Biochemist: Let's start with the surface the binder covers. The target is RuvC, the bacterial endonuclease that cuts Holliday junctions, and the site is mostly exposed helices, where oily and aromatic side chains sit among basic and polar ones, with a few loop residues at the edges. All structures and outcomes discussed here come from a structure prediction model, not from laboratory measurement.
Target sequence: MTRILGIDPGSRITGYGLIEAEGNEVHYIKVGNIKTSTNSSFTDRLGIIFREISLIIEEYCPHEVAIEQVFMHRNPDSAIKLGQARGAAICAATNKLLPIFEYSPTQIKQAVVGHGHATKSQVQYMIRLLLKLTLTPTADEADALACAFCHSHTAFTFSEIAYSQKIIKRERGRGRYYR
Starting binder sequence: SKELIKLLKELMRAIMEAIIEILDSPKFNEEFEKIAERLVDIYLEVWAEYRKEVEKEIEEERQ

Folding the sequences together gives this model.
Amino acid sequence: MTRILGIDPGSRITGYGLIEAEGNEVHYIKVGNIKTSTNSSFTDRLGIIFREISLIIEEYCPHEVAIEQVFMHRNPDSAIKLGQARGAAICAATNKLLPIFEYSPTQIKQAVVGHGHATKSQVQYMIRLLLKLTLTPTADEADALACAFCHSHTAFTFSEIAYSQKIIKRERGRGRYYR
Amino acid sequence: SKELIKLLKELMRAIMEAIIEILDSPKFNEEFEKIAERLVDIYLEVWAEYRKEVEKEIEEERQ
């Protein structure tokens, strides 16, 4: 049984979702949002994200954290702020000594909808069905739950990839050193 | 077997595509939702078999 905290970082709104994986079953626990006031300085808002994630970890005691990778952004300023908010969330998890796993939007969409170019509506509805929720979650809620779900379905595949990469790296590493 | 793993992945993709077609239907209703829920359960069962087969392949490569 593994409890997973999924995080969808955002400077104004950071989504979080908690699920519990037991064998082949995945169970919903909680979803929510951390909203920061526009009246607060940006650095104070980072502190809020850190404290709120720390409190969620203390309350729900997850074993692992899954977080969405930051890739391309149209606005460079938005990309920097998102990275800082993401950093605050990561620090809250590492300060609690939790392992963190990162997933691309494509990986998350592939795990939830079966292809990497899924629409937001498809993700929202699929998360409702996969976790057997009574109501369709909001986009931010669904993104956080989708990240956690992706981890529960991907963790075994990552072990497969890492094992294969270790074998290949070990063979090449020995040969290349003695050229 | 790697052939079975490929087949199970293709089956999971086909089931998911069917679920998405139901969800995107303009006639979506309570009966369509029940069908989608059943297909999700089947999808998760196929995923369990896929996971089992991948575990076999990893164990064999360790030896």
């Amino acid at each position: 049984m593994t409890r997973i905290l999924g995080i969808d970082p955002g400077s104004r709104i950071t989504g979080y979702g908690l699920i519990e994986a037991e064998g082949n079953e995945v169970h919903y626990i909680k979803v929510g949002n951390i909203k920061t006031s526009t009246n607060s300085s940006f650095t104070d808002r980072l502190g809020i994200i850190f404290r709120e994630i720390s409190l969620i970890i203390e309350e729900y005691c997850p074993h692992e954290v899954a977080i969405e990778q930051v890739f391309m952004h149209r606005n460079p300023d938005s990309a920097i702020k998102l990275g800082q908010a993401r950093g605050a969330a990561i620090c809250a998890a590492t300060n609690k000594l939790l392992p963190i796993f990162e997933y691309s939007p494509t990986q998350i969409k592939q795990a939830v909808v079966g292809h990497g170019h899924a629409t937001k509506s498809q993700v929202q509805y699929m998360i409702r069905l996969l976790l057997k929720l009574t109501l369709t979650p909001t986009a931010d809620e669904a993104d956080a739950l989708a990240c956690a779900f992706c981890h529960s379905h991907t963790a075994f595949t990552f072990s497969e990839i890492a094992y294969s990469q270790k074998i290949i790296k070990r063979e090449r590493g020995r040969g290349r050193y003695y050229r | 077997s790697k052939e079975l793993i490929k087949l199970l992945k293709e089956l999971m993709r086909a089931i998911m595509e069917a679920i998405i077609e139901i969800l995107d239907s303009p006639k979506f209703n309570e009966e369509f939702e029940k069908i989608a829920e059943r297909l999700v359960d089947i999808y998760l069962e196929v995923w369990a078999e896929y996971r089992k087969e991948v575990e076999k392949e990893i164990e064999e490569e360790r030896q």
How does this starting design sit on the target?

Structural biologist: It uses two helices. On the first, the binder's Met16, Ile19, Ile20 and Leu23 cover Val113, Tyr125, Met126 and Leu129 of the target. On the second, Glu33 and Asp41 pair with the target's Arg128 and Lys132, Val40 lies against Leu129 and Leu130, and Trp47, Ala48 and Arg51 gather around Asn24. Arg51, Val54 and Glu55 also meet Phe156.

Biochemist: Take arginine 62 to glutamate, near the end of the second helix. What does the arginine do beforehand?

Structural biologist: It has no steady contact with the target. The replacement is predicted to be neutral, so the starting design stays the best so far. Glu62 only grazes the target's Lys166. The charge reverses, but at a spot that probably carries little of the interface.

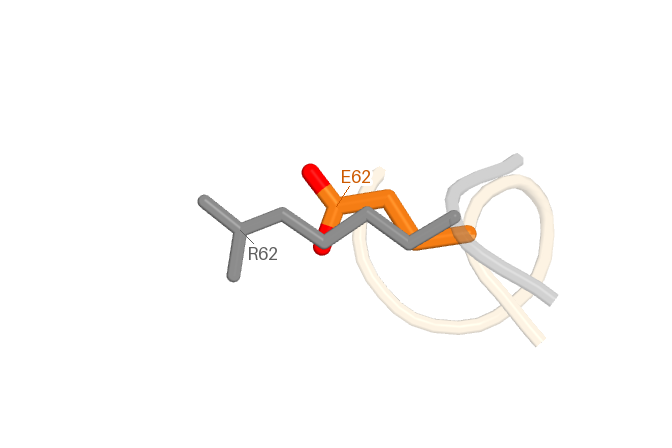
Arginine 62 to glutamate, with the old side chain gray and the new one orange; target residues would be blue, but none is close enough to be drawn. Only one of the repeated predictions is pictured each time, with dashes for its possible hydrogen bonds; only those that persist from model to model count as bonds in the text.

Biochemist: Next, three replacements together: leucine 23 to isoleucine, leucine 44 to serine and glutamate 55 to tryptophan.

Structural biologist: Leu23 covers Tyr125, Met126 and Leu129 of the target, Leu44 lightly touches Leu130 and His153, and Glu55 lies against Phe156. The calculation disfavors this mutant, and it is set aside. The model gives no reliable placement for it, so new contacts can't be read. Serine 44 does give up an oily side chain beside Leu130, which may contribute, but the three effects can't be separated.

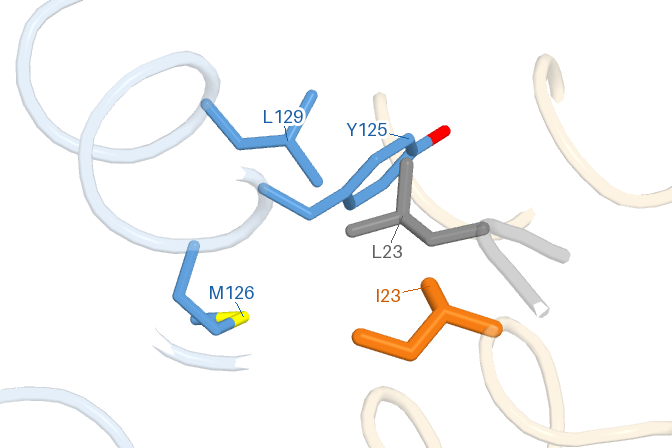
Leucine 23 to isoleucine, with Tyr125, Met126 and Leu129 of the target.

Biochemist: What about valine 40 to isoleucine, arginine 51 to tryptophan and glutamate 61 to phenylalanine, again as a set?

Structural biologist: Val40 rests on the target's Leu129 and Leu130. Arg51 hydrogen-bonds to Asn24 and to the backbone of Gly23, and also covers Phe156. Glu61 has no steady partner. The mutant ranks far lower and is not kept. Its pose is too uncertain to interpret. Tryptophan can't replace arginine's charge, a plausible part of the loss, though no single replacement can be blamed.

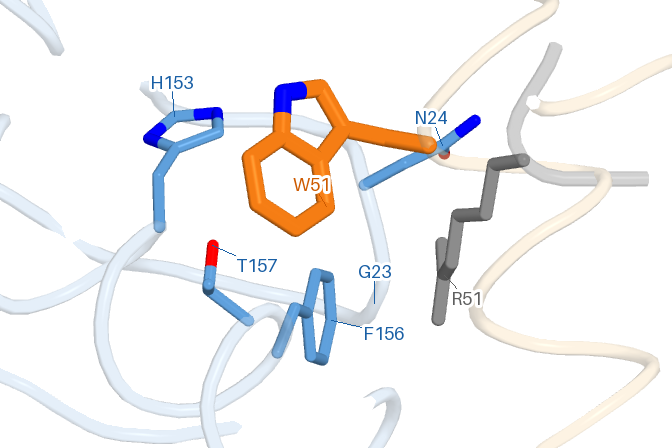
Arginine 51 to tryptophan, with Gly23, Asn24, His153, Phe156 and Thr157 of the target.

Biochemist: Isoleucine 19 to valine is a small trim on the first helix. How does it fare?

Structural biologist: Ile19 sits against the target's Met126. The replacement is predicted to be advantageous, and this mutant becomes the best design so far. Val19 keeps the Met126 contact, while the binder's Tyr43 now reaches Leu130. The slightly smaller side chain may let the helices settle a little differently, but that is only an inference.

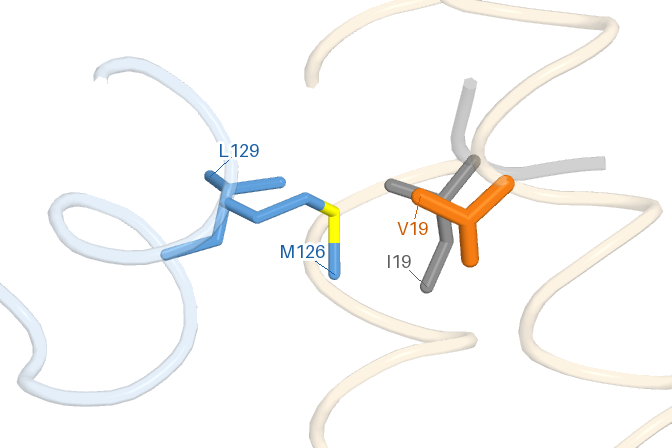
Isoleucine 19 to valine, with Met126 and Leu129 of the target.

Biochemist: On that design, consider methionine 16 to threonine, alanine 48 to leucine and arginine 51 to glutamate.

Structural biologist: Met16 covers Val113 and Met126 of the target, Ala48 lies against Asn24, and Arg51 bonds to the backbone of Gly23 and touches Phe156. Together the replacements are predicted to be severely damaging, so the valine 19 design remains the best. No dependable pose emerges. The set shortens an oily side chain, enlarges a small one and reverses a charge; any of these could hurt, and nothing here separates them.

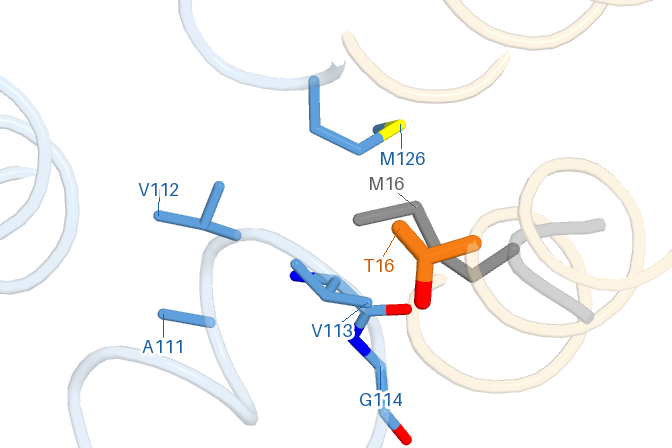
Methionine 16 to threonine, with Ala111, Val112, Val113, Gly114 and Met126 of the target.

Biochemist: Glutamate 33 to aspartate keeps the charge but shortens the side chain. What does the glutamate hold?

Structural biologist: It forms a salt bridge with the target's Arg128 and both hydrogen-bonds to and packs against Tyr125. Aspartate is strongly favored by the calculation, and the mutant becomes the best design so far. Asp33 keeps all those contacts. Elsewhere, the binder's Leu23 gains Gln122, Ala36 gains Tyr125 and Leu44 gains Leu130. Perhaps the shorter acid allows a closer fit, though the unchanged contacts at position 33 don't prove it.

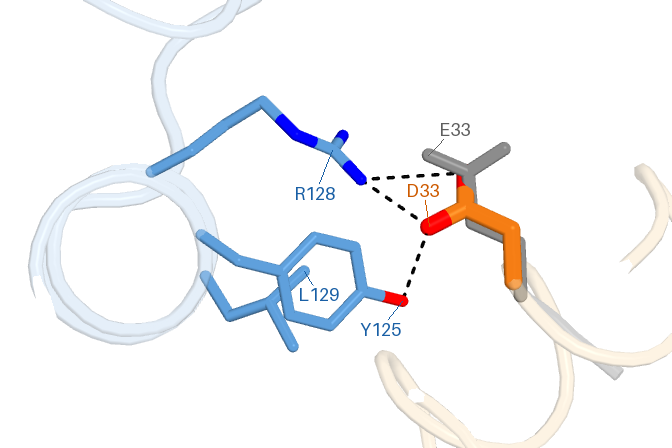
Glutamate 33 to aspartate, with Tyr125, Arg128 and Leu129 of the target.

Biochemist: Then tryptophan 47 to tyrosine, one aromatic for another, on the second helix.

Structural biologist: Trp47 covers the target's Asn24 and His153. The replacement is predicted to be strongly deleterious, so the aspartate 33 design stands. Yet Tyr47 still meets both residues, and the binder's Arg51 even gains packing on Asn24. Leu44 loses Leu130. Those modest changes don't account for so large a drop.

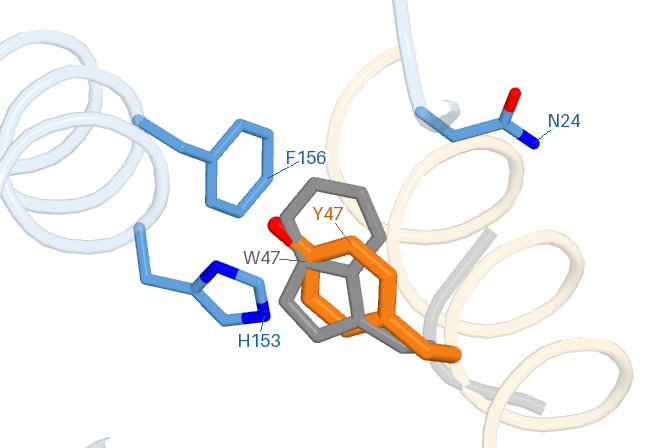
Tryptophan 47 to tyrosine, with Asn24, His153 and Phe156 of the target.

Biochemist: Now isoleucine 20 to proline, phenylalanine 28 to isoleucine and alanine 36 to glycine.

Structural biologist: Ile20 covers Val113 and Met126 of the target; Phe28, in the loop between the helices, and Ala36 both lie against Tyr125. This mutant ranks far below the best design so far, which is unchanged. The model finds no trustworthy arrangement. Proline tends to disrupt a helix, so it is a natural suspect, but the other two changes are not cleared.

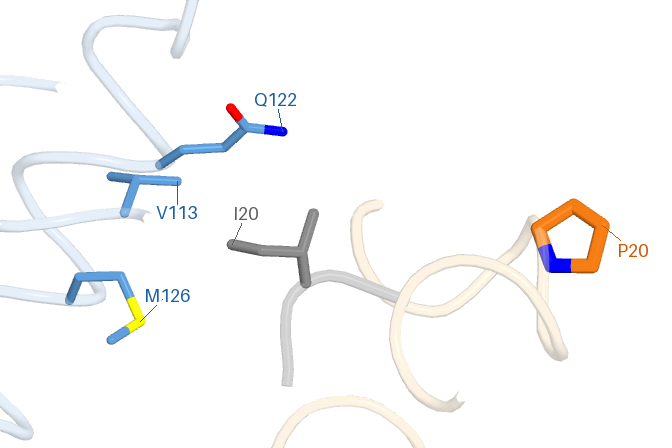
Isoleucine 20 to proline, laid onto the earlier design's pose, with Val113, Gln122 and Met126 of the target.

Biochemist: Methionine 16 to leucine exchanges one oily side chain for another. Does the target notice?

Structural biologist: Met16 touches Val113 and Met126. Leucine is predicted to be deleterious here, and methionine stays. Leu16 keeps Met126 but loses Val113. Farther off, the binder's Asp24 loses its bond to Gln122, Trp47 loses Asn24, and Arg51 loses the Gly23 backbone. The differently shaped side chain may fill this patch less well.

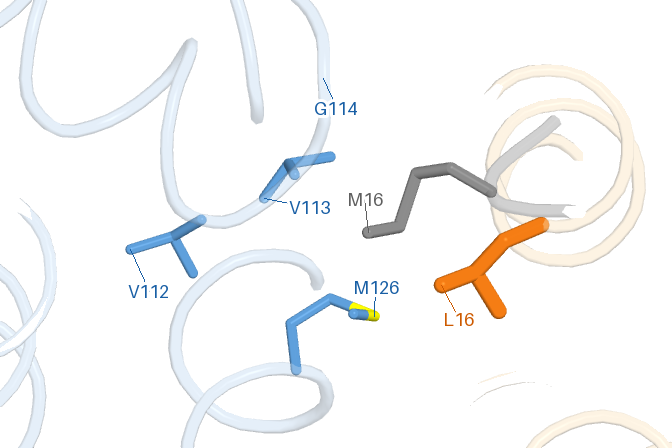
Methionine 16 to leucine, with Val112, Val113, Gly114 and Met126 of the target.

Biochemist: What of tryptophan 47 to tyrosine alongside alanine 48 to glycine and isoleucine 58 to tryptophan?

Structural biologist: Trp47 meets Asn24 and His153 of the target, Ala48 meets Asn24, and Ile58 meets Tyr163. The combination is heavily disfavored by the calculation and goes no further. Its placement is unreliable, so the contacts offer no explanation. Glycine makes helices more flexible and tryptophan is much bulkier than isoleucine, but their shares of the loss are unknown.

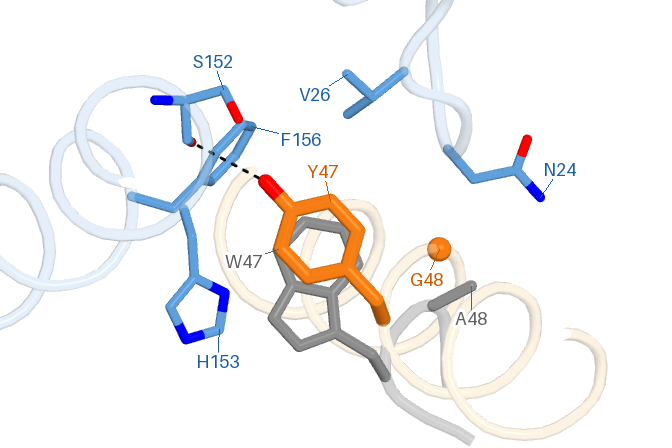
Tryptophan 47 to tyrosine and alanine 48 to glycine, with Asn24, Val26, Ser152, His153 and Phe156 of the target.

Biochemist: Another set: leucine 23 to lysine, leucine 44 to phenylalanine and isoleucine 58 to valine.

Structural biologist: Leu23 covers the target's Gln122 and Tyr125, Leu44 covers Leu130, and Ile58 covers Tyr163. As a set, these are predicted to be beneficial, and the mutant becomes the best design so far. Lys23 hydrogen-bonds to Ser121 and still packs on Tyr125, Phe44 adds Phe149, and Val58 adds Glu160. Met16 also reaches Ala111, Val112 and Gly114, while Tyr50 loses its bond to Glu160 and Glu61 loses Tyr163. A polar group near Ser121 and a larger oily one near Leu130 both make sense, but the credit is shared.

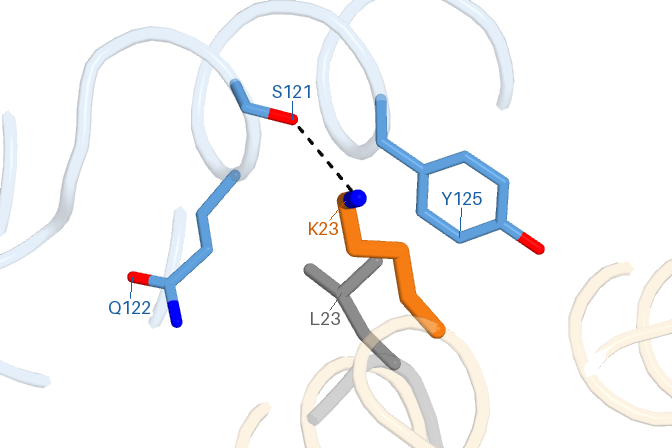
Leucine 23 to lysine, with Ser121, Gln122 and Tyr125 of the target.

Biochemist: On this new background, methionine 16 to leucine again. What is at stake?

Structural biologist: Met16 now touches Ala111, Val112, Val113, Gly114, Met126 and Leu130 of the target. Even so, leucine is predicted to be neutral, and the best design so far keeps its methionine. Leu16 holds only Val113, Gly114 and Met126, and the binder's Val19 loses Tyr125. Both side chains are oily, which may be enough here.

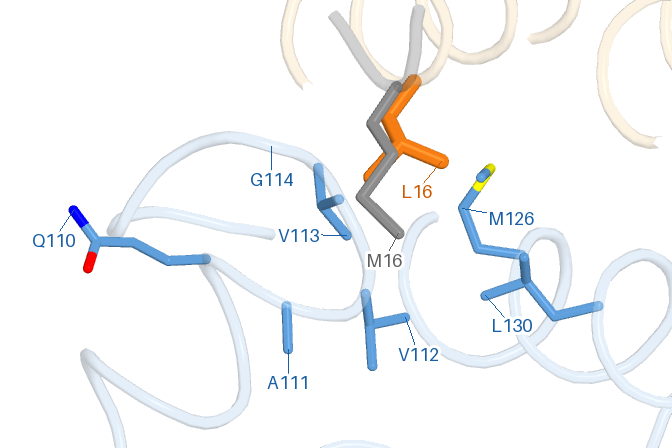
Methionine 16 to leucine, with Gln110, Ala111, Val112, Val113, Gly114, Met126 and Leu130 of the target.

Biochemist: Phenylalanine 28 to valine, aspartate 41 to asparagine and glutamate 61 to aspartate come next.

Structural biologist: Phe28 lies against the target's Tyr125, Asp41 lightly touches Lys132, and Glu61 hydrogen-bonds to Ser164. The set is predicted to be highly damaging and is dropped. Val28 and Asp61 find no steady partner, and Asn41 still only brushes Lys132. The binder's Asp33 and Glu37 both lose their salt bridges with Arg128, and Ala36 loses Tyr125. Losing the aromatic ring at 28 may matter, but the three replacements remain entangled.

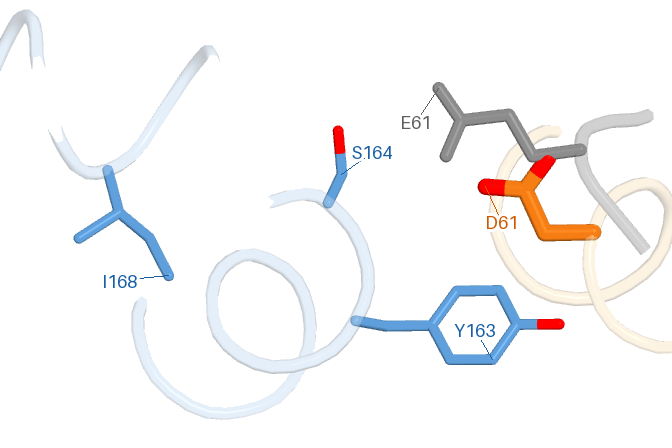
Glutamate 61 to aspartate, with Tyr163, Ser164 and Ile168 of the target.

Biochemist: And tryptophan 47 to tyrosine, by itself, on the current design?

Structural biologist: Trp47 covers Asn24, His153 and Phe156 of the target. This time the replacement is tolerated, with no real change in rank, and tryptophan is retained. Tyr47 keeps Asn24 and His153 but loses Phe156, and the binder's Arg51 loses its bond to Asn24. The contacts don't show why this background is more forgiving.

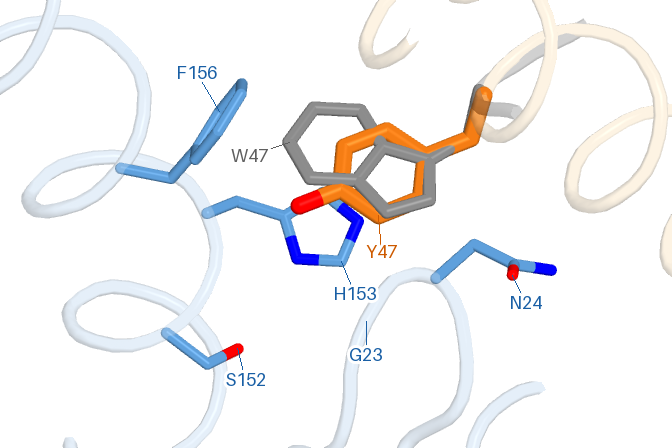
Tryptophan 47 to tyrosine, with Gly23, Asn24, Ser152, His153 and Phe156 of the target.

Biochemist: Isoleucine 20 to proline can also be examined alone.

Structural biologist: Ile20 packs against Val113, Gln122 and Met126 of the target. Proline alone is predicted to be severely deleterious, and isoleucine stays. No confident placement remains to inspect. The likely reason is that proline disrupts the first helix, as well as removing a larger oily side chain.

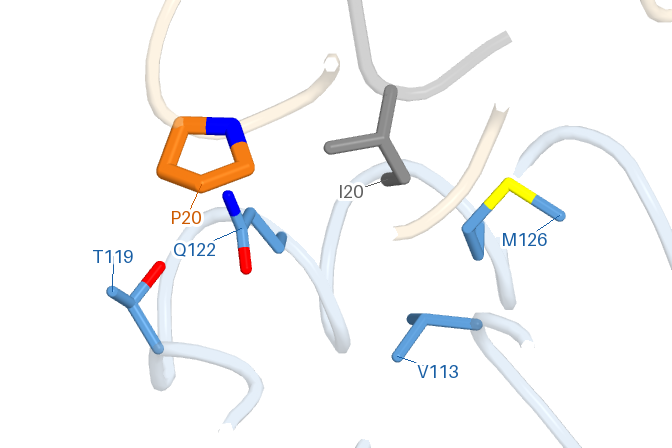
Isoleucine 20 to proline, laid onto the earlier design's pose, with Val113, Thr119, Gln122 and Met126 of the target.

Biochemist: How about glutamate 37 to leucine, alanine 48 to valine and arginine 51 to methionine?

Structural biologist: Glu37 pairs with the target's Arg128 and touches Leu129, Ala48 meets Asn24, and Arg51 bonds to Asn24 and the Gly23 backbone while covering Phe156. The mutant falls far down the ranking and is rejected. Leu37 keeps only Leu129, Val48 keeps Asn24, and Met51 keeps only Phe156. Two charged side chains become oily and their polar contacts vanish, a reasonable but unseparated explanation.

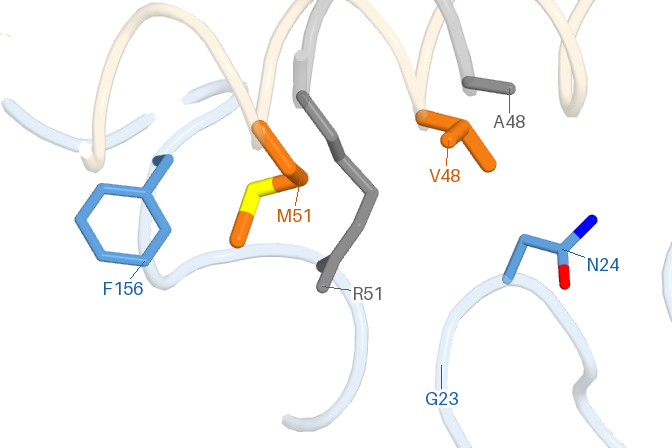
Arginine 51 to methionine and alanine 48 to valine, with Gly23, Asn24 and Phe156 of the target.

Biochemist: Finally, methionine 16 to leucine, aspartate 33 to glutamate and glutamate 60 to arginine, all together.

Structural biologist: Met16 has its broad contact from Ala111 to Gly114, plus Met126 and Leu130; Asp33 bonds to Tyr125 and pairs with Arg128; Glu60 has no steady contact. The set is predicted to be neutral, so the best design so far is unchanged. Leu16 keeps Val113, Gly114 and Met126, Glu33 keeps only the salt bridge, and Arg60 still finds no partner. Lys23 loses Ser121. Keeping an oily residue at 16 and an acid at 33 may explain the tolerance, though offsetting effects are possible.

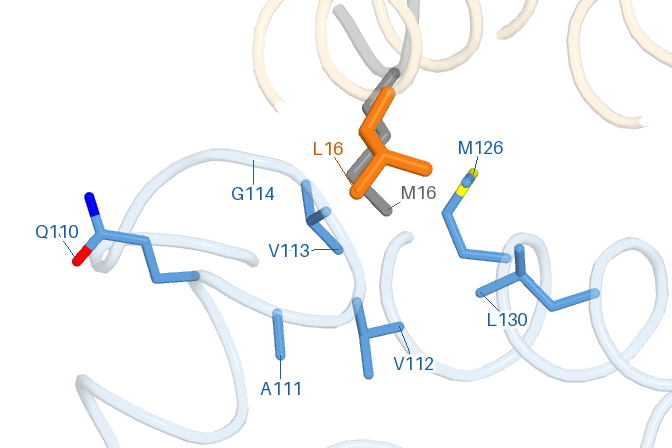
Methionine 16 to leucine, with Gln110, Ala111, Val112, Val113, Gly114, Met126 and Leu130 of the target.

Biochemist: Which design is best overall, then?

Structural biologist: The one carrying valine 19, aspartate 33, lysine 23, phenylalanine 44 and valine 58. It is predicted to rank far above the starting design, with a confident modelled interface.
Final binder sequence: SKELIKLLKELMRAIMEAVIEIKDSPKFNEEFDKIAERLVDIYFEVWAEYRKEVEKEVEEERQ

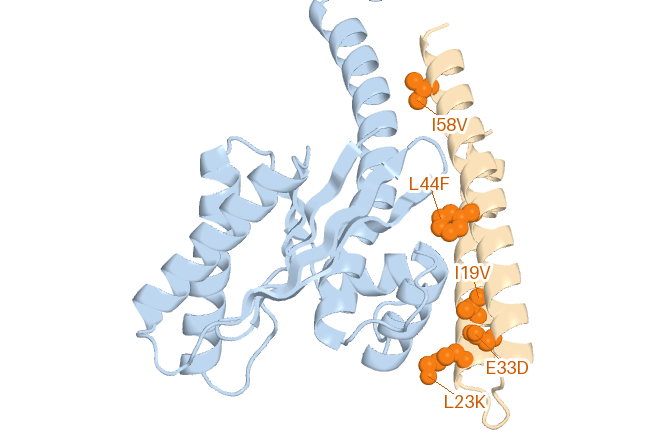
The whole final complex, with the target pale blue, the binder pale orange, and the side chains that differ from the start shown as orange spheres.

Biochemist: So what does this target want from a binder?

Structural biologist: The predictions favor an oily face on the first helix, with binder positions 16, 19 and 20 against Val113 and Met126 of the target. Methionine is the safer choice at 16, since leucine ranges from harmful to neutral, and valine suits 19. Proline at 20 is the clearest thing to avoid. Lysine at 23 can reach Ser121, but its benefit is seen only in company.

On the second helix, an acid at 33 suits Arg128. Aspartate helps strongly on one background, yet a later return to glutamate, made with other changes, is neutral. Glu37 also pairs with Arg128. Oily or aromatic side chains at 40, 43 and 44 suit Leu129 and Leu130, and valine at 58 fits beside Tyr163.

Around Asn24, the safer course is to keep Trp47, since tyrosine swings from very damaging to tolerated, along with small Ala48 and charged Arg51. Every mutant that alters 48 or 51 ranks far lower, but always with other replacements, so those two lessons stay provisional. The same caution applies to keeping Phe28 against Tyr125. Positions 60 and 62 look more permissive, with the evidence at 60 coming only from a combined mutant.